Researcher: The target is bacterial phosphoribosylglycinamide formyltransferase: MTVLVERVRALALALPEATERVSHGTAAWFIGRAPQFASFDDHHHGADHVAVWLAAPPGRQADLVAQDPARFFAPPYVGGRGWLGVRLDADTDWDEVADLMADAWQTVARPAQRRRADPS

The starting nanobody, numbered sequentially along its chain, is: QLQLVESGGGLVQAGGSMRLSCAASGSIDYGFMGWHRQAPGKQRELVAAIFNSWYWYDDSVKGRFTISRDNTKNTVYLQMNSLKVEDTAVYYCARRTAEDDEAKTYWGQGTQVTVSS

Predicted structure:
């Protein structure tokens, strides 16, 4: 979804040293060259659902999926490492997505990246 | 385009306090807003930032500086307490945003903060 990916992109690229590149056919966001903190998910079904996959601190995935399995899920490939899937639609709470995106960045940022945070 | 204007800098004694303001010409919603500083002969460094409900501070200012914002006034503030001579610098407000698939940073002109012993 062009509009949804643009909203996610705006949040992801606003974070320090964030960059975008295509990974597995979709937009993915990194701190500098590495590590990755987010990936867009326009699953093959297009209009059925769209999501963002976010790195998450330990326990967050399980807690959020238990609280609201309609919005949160364990994504494929990275879900076993605790990444969080967030389904996106017209009713998405973008304040919540922004906070989860910042948490994703902080979760994967190396100590030097956290200290050096440069929005240039 | 987006313009950022800092104000509130000046001369202050060590141990004193000062509040900087950064007025934006447009909405500051969902953007990364940061305060940077550059001392003579040094590189510009981020000292405090806000992104939605997220806050970040450099270790050298934690507990002494507080960043805040008022989205209705499109203004970001930096409250600086227990100032040290080492805090002397030009302070810049910055906003990082996405333009297409690239990040772009907008900068203010800077405001001088001088801390005397």
């Amino acid at each position: 979804m062009t509009v949804l990916v643009e909203r996610v992109r705006a949040l992801a690229l606003a974070l320090p040293e964030a960059t975008e590149r295509v990974s597995h056919g979709t937009a993915a966001w990194f701190i500098g060259r590495a590590p990755q903190f987010a990936s867009f998910d326009d699953h093959h079904h297009g209009a059925d659902h769209v999501a963002v996959w976010l790195a998450a601190p330990p326990g967050r995935q399980a807690d959020l999926v238990a609280q609201d399995p309609a919005r949160f899920f364990a994504p494929p490939y990275v879900g076993g490492r605790g990444w969080l899937g967030v389904r996106l639609d017209a009713d998405t709470d973008w304040d919540e997505v922004a906070d989860l995106m910042a948490d994703a960045w902080q979760t994967v940022a190396r100590p030097a990246q956290r200290r050096r945070a440069d929005p240039s | 385009q987006l313009q950022l204007v800092e104000s509130g800098g000046g001369l202050v004694q060590a141990g004193g306090s000062m509040r900087l303001s950064c007025a934006a010409s447009g909405s500051i919603d969902y953007g990364f807003m940061g305060w940077h500083r550059q001392a003579p002969g040094k590189q510009r460094e981020l000292v405090a930032a806000i992104f939605n409900s997220w806050y970040w501070y450099d270790d050298s200012v934690k507990g002494r500086f507080t960043i805040s914002r008022d989205n209705t006034k499109n203004t970001v503030y930096l409250q600086m307490n227990s100032l040290k001579v080492e805090d002397t610098a030009v302070y810049y407000c910055a906003r990082r945003t996405a333009e297409d698939d690239e990040a772009k940073t907008y900068w203010g002109q800077g405001t001088q903060v001088t801390v005397s012993s």

Modeller: Every structure and outcome here is a computed prediction, and none has been confirmed by experiment.

Researcher: What does Gly31Ser do in the binder's CDR1?

Modeller: The predicted effect is positive, and this variant becomes the incumbent. Neither residue keeps a steady contact with the target. Elsewhere, binder Phe32 gains packing against target Leu15, and binder Asn52 against target Asp95 and Asp99, while contacts with target Arg115 and Leu13 drop away. Serine is less flexible than glycine, so it may act by steadying the loop.

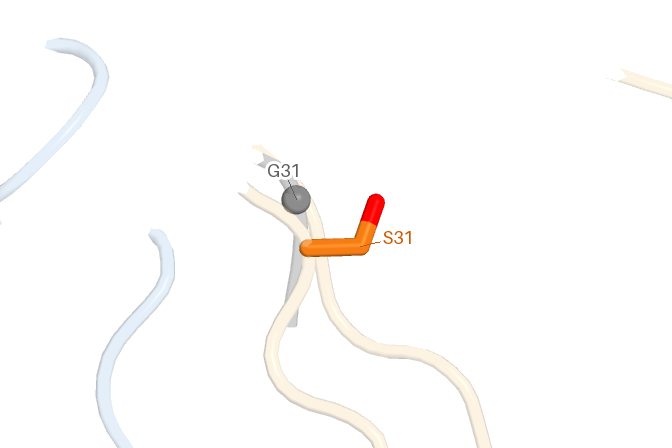
Gly31Ser is shown with old in gray and new in orange, while target residues, blue in close-ups, are too distant to appear. In every panel, a dashed line is a polar contact in that particular model; the text goes by what most predictions agree on, which may be fewer bonds.

Researcher: And Phe32Arg, next door?

Modeller: It comes out far behind in the prediction. The phenylalanine ring rests against Leu15 and Pro16 in a target loop, whereas the arginine variant cannot be placed reliably on the target. A charged side chain probably suits that nonpolar patch poorly.

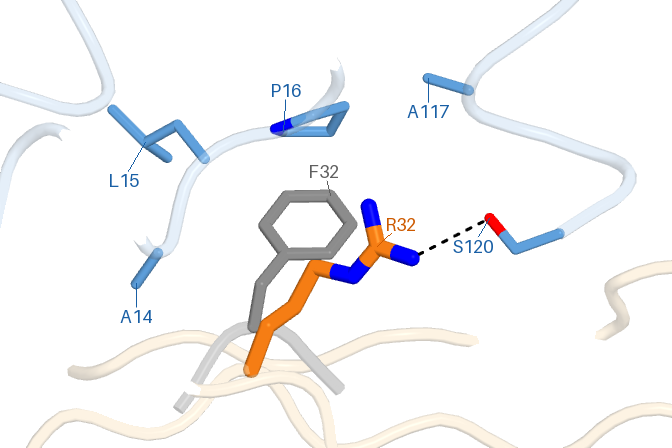
Phe32Arg is shown with target Ala14, Leu15, Pro16, Ala117 and Ser120.

Researcher: How does Asn52Gly fare in CDR2?

Modeller: It is predicted to destabilize the complex greatly. Asparagine fits against Asp95, Ala98 and Asp99 on a target helix, hydrogen bonding to Asp99 and the backbone of Asp95. Glycine has no side chain to do that work, and no dependable binding arrangement emerges.

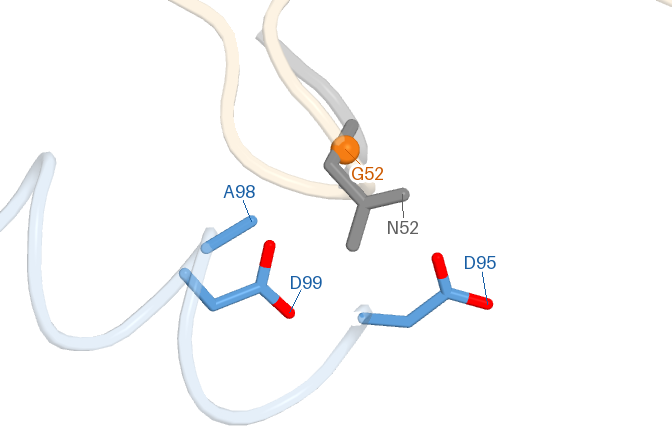
Asn52Gly is shown beside target Asp95, Ala98 and Asp99.

Researcher: What about Trp56Leu in CDR2 together with Asp101Gly in CDR3?

Modeller: The pair is predicted to boost binding greatly, and both mutations enter the incumbent. Tryptophan only grazes target Gln106 and Arg114, while the smaller leucine settles against Arg114. Aspartate lies against target Arg9, which glycine merely brushes, along with Leu13. Binder His36 gains a hydrogen bond to the backbone of target Arg116, and binder Phe32 and Ala94 meet target Pro119, though some packing on target Leu15 and Pro16 goes. The target's C-terminal stretch may fit better, but neither mutation can be credited alone.

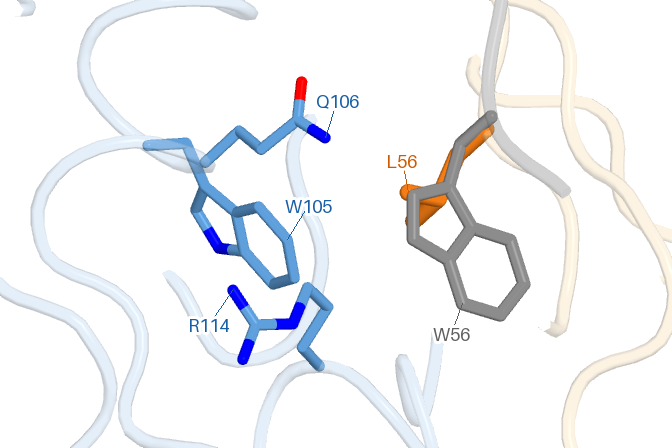
Trp56Leu is shown with target Trp105, Gln106 and Arg114.

Researcher: What happens with Asn52Ile?

Modeller: The predicted effect is strongly negative. Isoleucine still touches target Asp95 and Asp99, but loses asparagine's hydrogen bonds and its contact with target Ala98. Binder Ser53 gains a bond to target Asp99, while binder Phe51 leaves target Leu11. A branched hydrocarbon is probably a poor partner for these carboxylates.

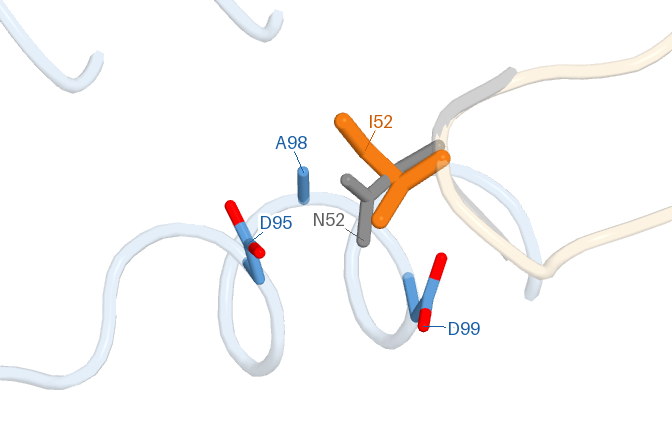
Asn52Ile is shown beside target Asp95, Ala98 and Asp99.

Researcher: And Trp54Tyr, also in CDR2?

Modeller: It comes out about level in the prediction, so tryptophan stays. Both rings lie against target Ala102 and Gln106 and hydrogen bond to Gln106. Bonds to target Asp99 and Asp103 disappear, as do those from binder His36 to the target backbone. The retained aromatic packing may be what matters most here.

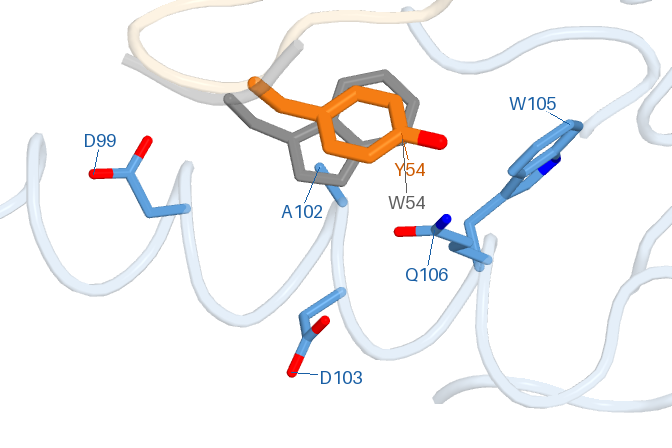
Trp54Tyr is shown with target Asp99, Ala102, Asp103, Trp105 and Gln106.

Researcher: What does Arg96Lys do in CDR3?

Modeller: It is predicted to diminish binding sharply. Arginine hydrogen bonds to the backbone of target Leu13, Leu15, Ala18 and Pro119, and presses against Ala14, Leu15 and Pro119. Lysine only rests against target Ala14 and Pro16. Positive charge alone is evidently insufficient, perhaps because a single amine cannot match the reach of arginine's broad, flat guanidinium group.

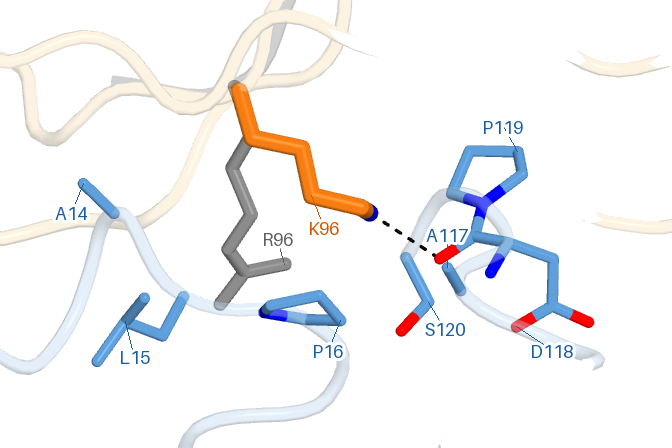
Arg96Lys is shown with target Ala14 to Pro16 and Ala117 to Ser120.

Researcher: How does Phe32Thr compare with the incumbent?

Modeller: It comes out behind in the prediction. Phenylalanine here touches target Pro16 and Pro119. Threonine keeps Pro16 and adds a hydrogen bond to the backbone of target Ala14, but loses Pro119. Aromatic rings stack well on prolines, and the new bond apparently does not compensate for the missing ring.

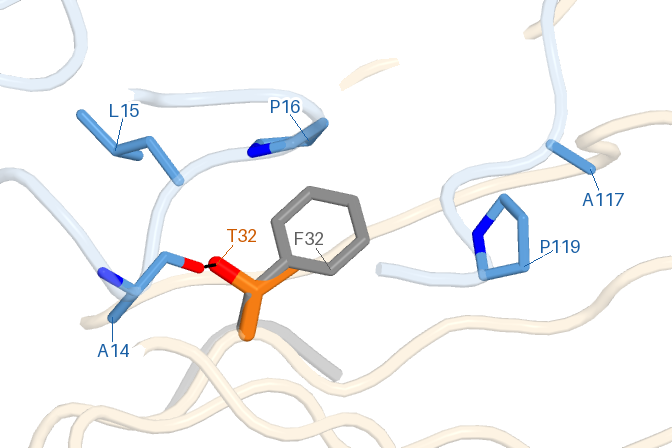
Phe32Thr is shown with target Ala14, Leu15, Pro16, Ala117 and Pro119.

Researcher: And Phe32Tyr combined with Ser53Tyr?

Modeller: The predicted effect is about neutral, and neither is kept. Binder Tyr32 preserves both proline contacts and bonds to the backbone of target Ala117. Binder Tyr53 retains serine's backbone bond to target Asp99 and adds packing on Asp95 and Asp99. Binder His36 loses its bonds to target Arg116 and Ala117, so gains and losses may cancel.

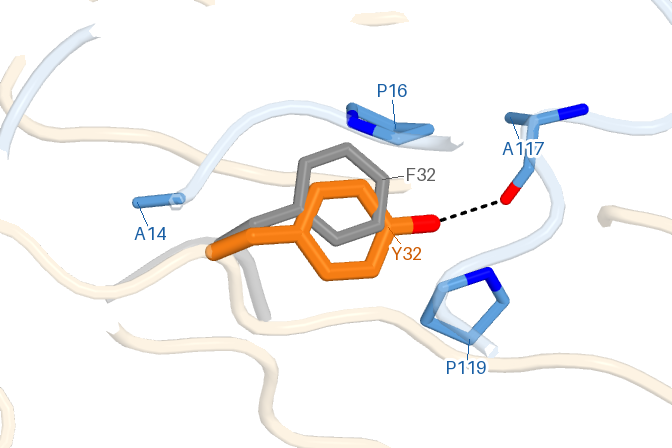
Phe32Tyr is shown with target Ala14, Pro16, Ala117 and Pro119.

Researcher: What about Thr97Tyr in CDR3?

Modeller: Predicted binding is essentially unchanged, and the incumbent stands. Either side chain only skims target Ala14. Binder Trp54 picks up target Asp103 and binder Ala98 picks up target Leu13, without evident benefit.

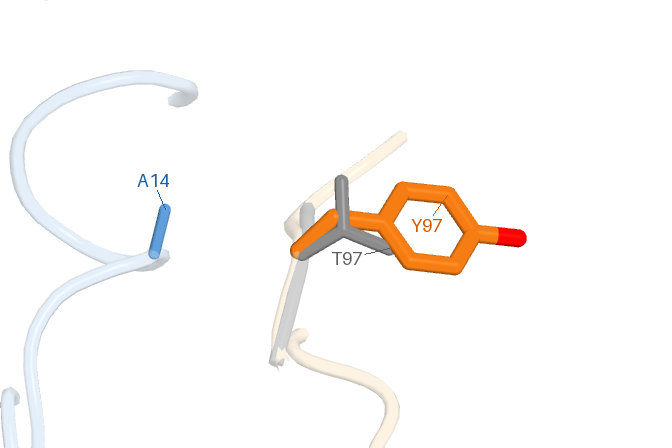
Thr97Tyr is shown near target Ala14.

Researcher: How do Asn52Asp and Gly101Ala fare together?

Modeller: They are predicted to destabilize the complex. Aspartate keeps asparagine's shape and its packing on target Asp95 and Ala98, but loses the hydrogen bonds and brings negative charge close to target Asp95 and Asp99. Alanine, like glycine, hardly reaches target Arg9 and Leu13. Repulsion is a plausible cause, although the mutations are not separated.

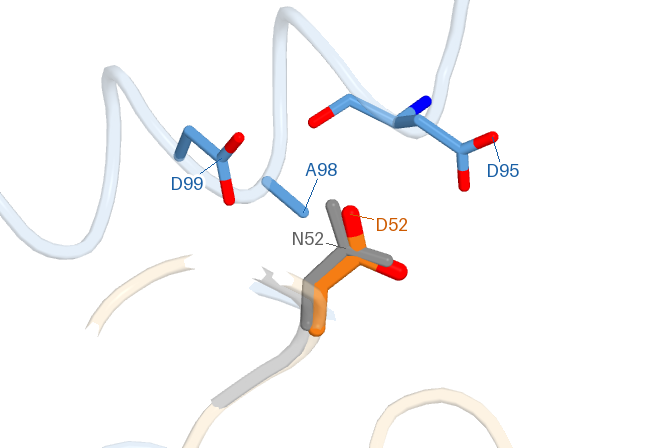
Asn52Asp is shown beside target Asp95, Ala98 and Asp99.

Researcher: And Thr97Ser?

Modeller: It roughly ties with the incumbent in the prediction, so threonine remains. Removing the methyl group leaves the same glancing contact with target Ala14. Since both larger and smaller residues are tolerated, this side chain probably contributes little.

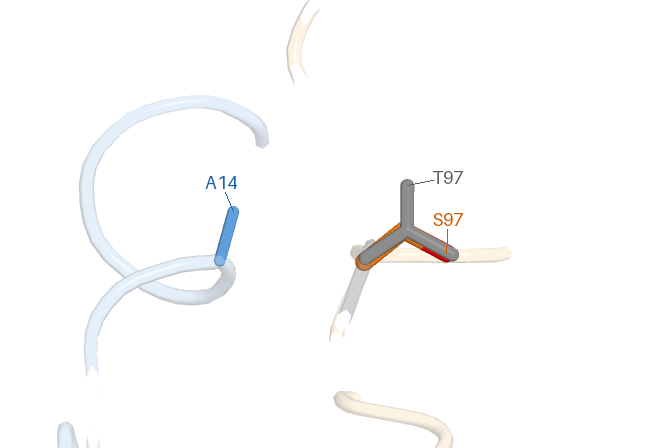
Thr97Ser is shown near target Ala14.

Researcher: What happens with Ala94Phe and Arg96Met, both in CDR3?

Modeller: This variant comes out far behind in the prediction. Alanine sits against target Pro119, whereas phenylalanine finds no lasting contact. Methionine touches target Pro16, Asp118 and Pro119 but makes none of arginine's hydrogen bonds. Binder Thr105 also loses its bond to target Pro119 and its packing on Ser120. Either mutation, or both, could be responsible.

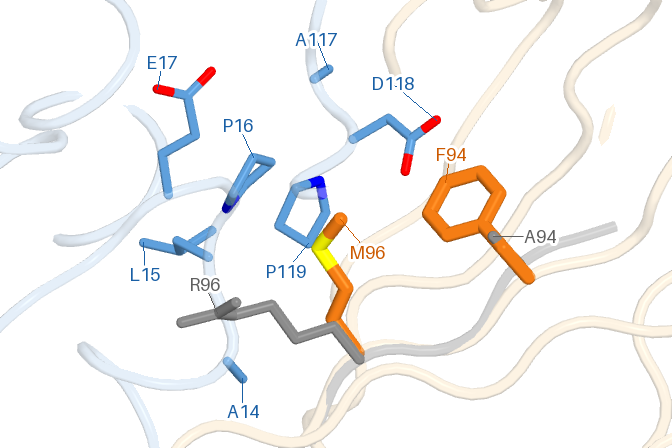
Arg96Met and Ala94Phe are shown with target Ala14 to Glu17 and Ala117 to Pro119.

Researcher: What does Arg96Leu do by itself?

Modeller: Its predicted effect is strongly negative. Arginine's network of bonds gives way to packing on target Pro16 alone, and binder Phe32 and His36 lose their hold on target Pro119. Leucine seems unable to replace what arginine supplies between the two target loops.

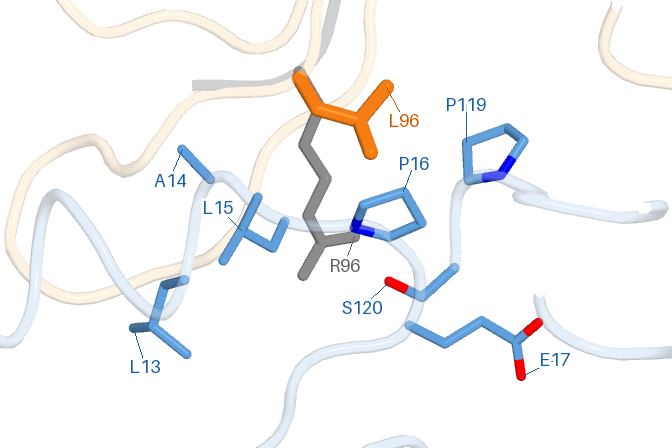
Arg96Leu is shown with target Leu13 to Glu17, Pro119 and Ser120.

Researcher: And Asn52Ser?

Modeller: It is predicted to diminish binding greatly. Serine keeps a hydrogen bond to target Asp99, but loses the bond to the Asp95 backbone and the packing along that helix. Binder His36 and Leu46 also lose bonds to the target's C-terminal stretch. Serine is polar but probably too short.

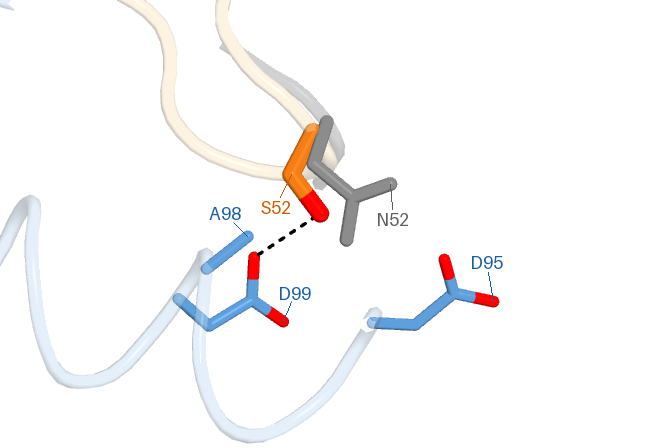
Asn52Ser is shown beside target Asp95, Ala98 and Asp99.

Researcher: How does Arg96Phe fare?

Modeller: It comes out about even in the prediction, and arginine stays. Phenylalanine gives up arginine's hydrogen bonds and rests only on target Pro16, much as leucine does. Elsewhere, binder Phe32, Leu46 and Ala98 gain packing on target Leu15, Arg115 and Leu13 respectively, while contacts with target Arg116 and Pro119 are lost. The contacts do not really explain the tie. A flat group may suit this site, and the hydrogen bonds cannot be called indispensable.

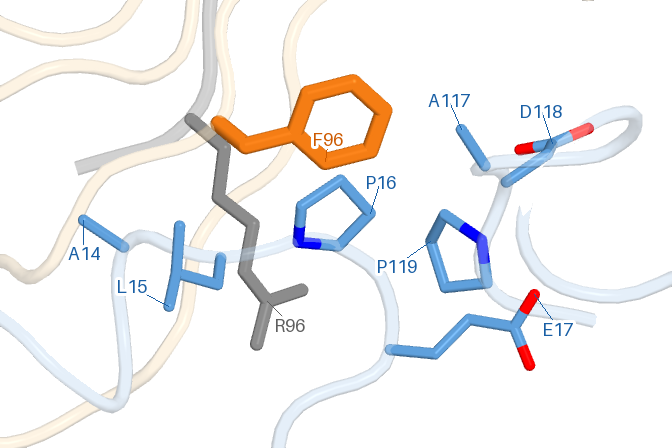
Arg96Phe is shown with target Ala14 to Glu17 and Ala117 to Pro119.

Researcher: What about Asn52Arg?

Modeller: It is predicted to destabilize the complex severely. Arginine keeps the packing on target Asp95, Ala98 and Asp99 and forms salt bridges with both aspartates. However, asparagine's bond to the helix backbone goes, as do bonds from binder His36 and Leu46 to the target's C-terminal stretch. The longer side chain may shift the binder enough to outweigh the complementary charge.

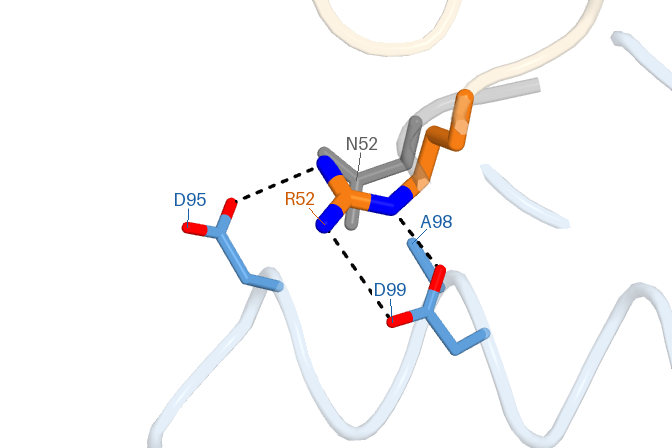
Asn52Arg is shown beside target Asp95, Ala98 and Asp99.

Researcher: What does Thr105Gly do in CDR3?

Modeller: It comes out ahead in the prediction and becomes the incumbent. Threonine lies against target Pro119 and Ser120 and bonds to the Pro119 backbone, while glycine scarcely meets either. Binder Trp54 gains packing on target Asp103, and binder Phe32 and His36 lose it on target Pro119. These contacts do not account for the gain, though glycine might give the target's tail room to settle.

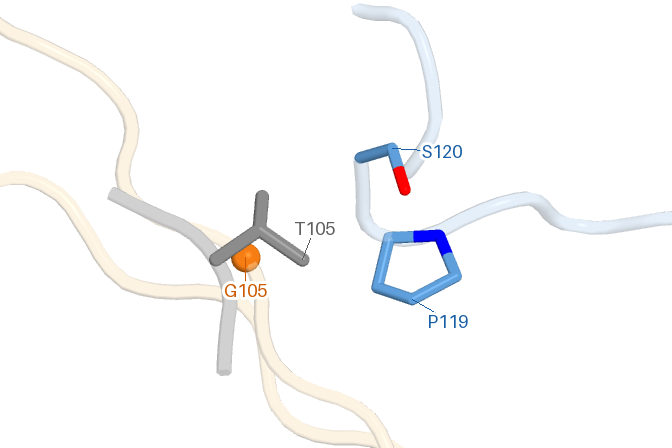
Thr105Gly is shown with target Pro119 and Ser120.

Researcher: Which design is best overall?

Modeller: The one carrying Gly31Ser, Trp56Leu, Asp101Gly and Thr105Gly, which comes out far ahead of the start in the prediction and has a confidently modelled interface: QLQLVESGGGLVQAGGSMRLSCAASGSIDYSFMGWHRQAPGKQRELVAAIFNSWYLYDDSVKGRFTISRDNTKNTVYLQMNSLKVEDTAVYYCARRTAEDGEAKGYWGQGTQVTVSS

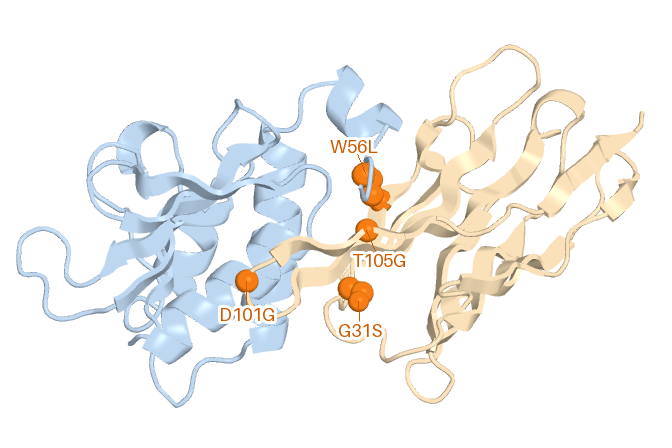
The final complex is shown with the target in pale blue, the binder in pale orange and the side chains that differ from the start as orange spheres.

Researcher: So what does this target want from a binder?

Modeller: The predictions favor asparagine at binder position 52, a compact, neutral amide that hydrogen bonds to target Asp95 and Asp99. Around it, binder Tyr30, Phe51 and Trp54 lay aromatic rings on the target helices. Only Trp54 is varied among those, and tyrosine serves about equally well.

At the target loop around Pro16, they favor an aromatic ring at binder position 32 and arginine at 96, with phenylalanine a comparable alternative to that arginine. Binder framework residues His36, Glu45 and Leu46 engage the target's C-terminal stretch. Serine at binder position 31, glycine at 105, and leucine at 56 paired with glycine at 101 are also preferred, while 97 is tolerant.

The predictions disfavor every replacement tried for binder Asn52, arginine or threonine at 32, lysine or leucine at 96, and Ala94Phe paired with Arg96Met. Fit appears to matter more here than simply keeping a charge or adding a salt bridge.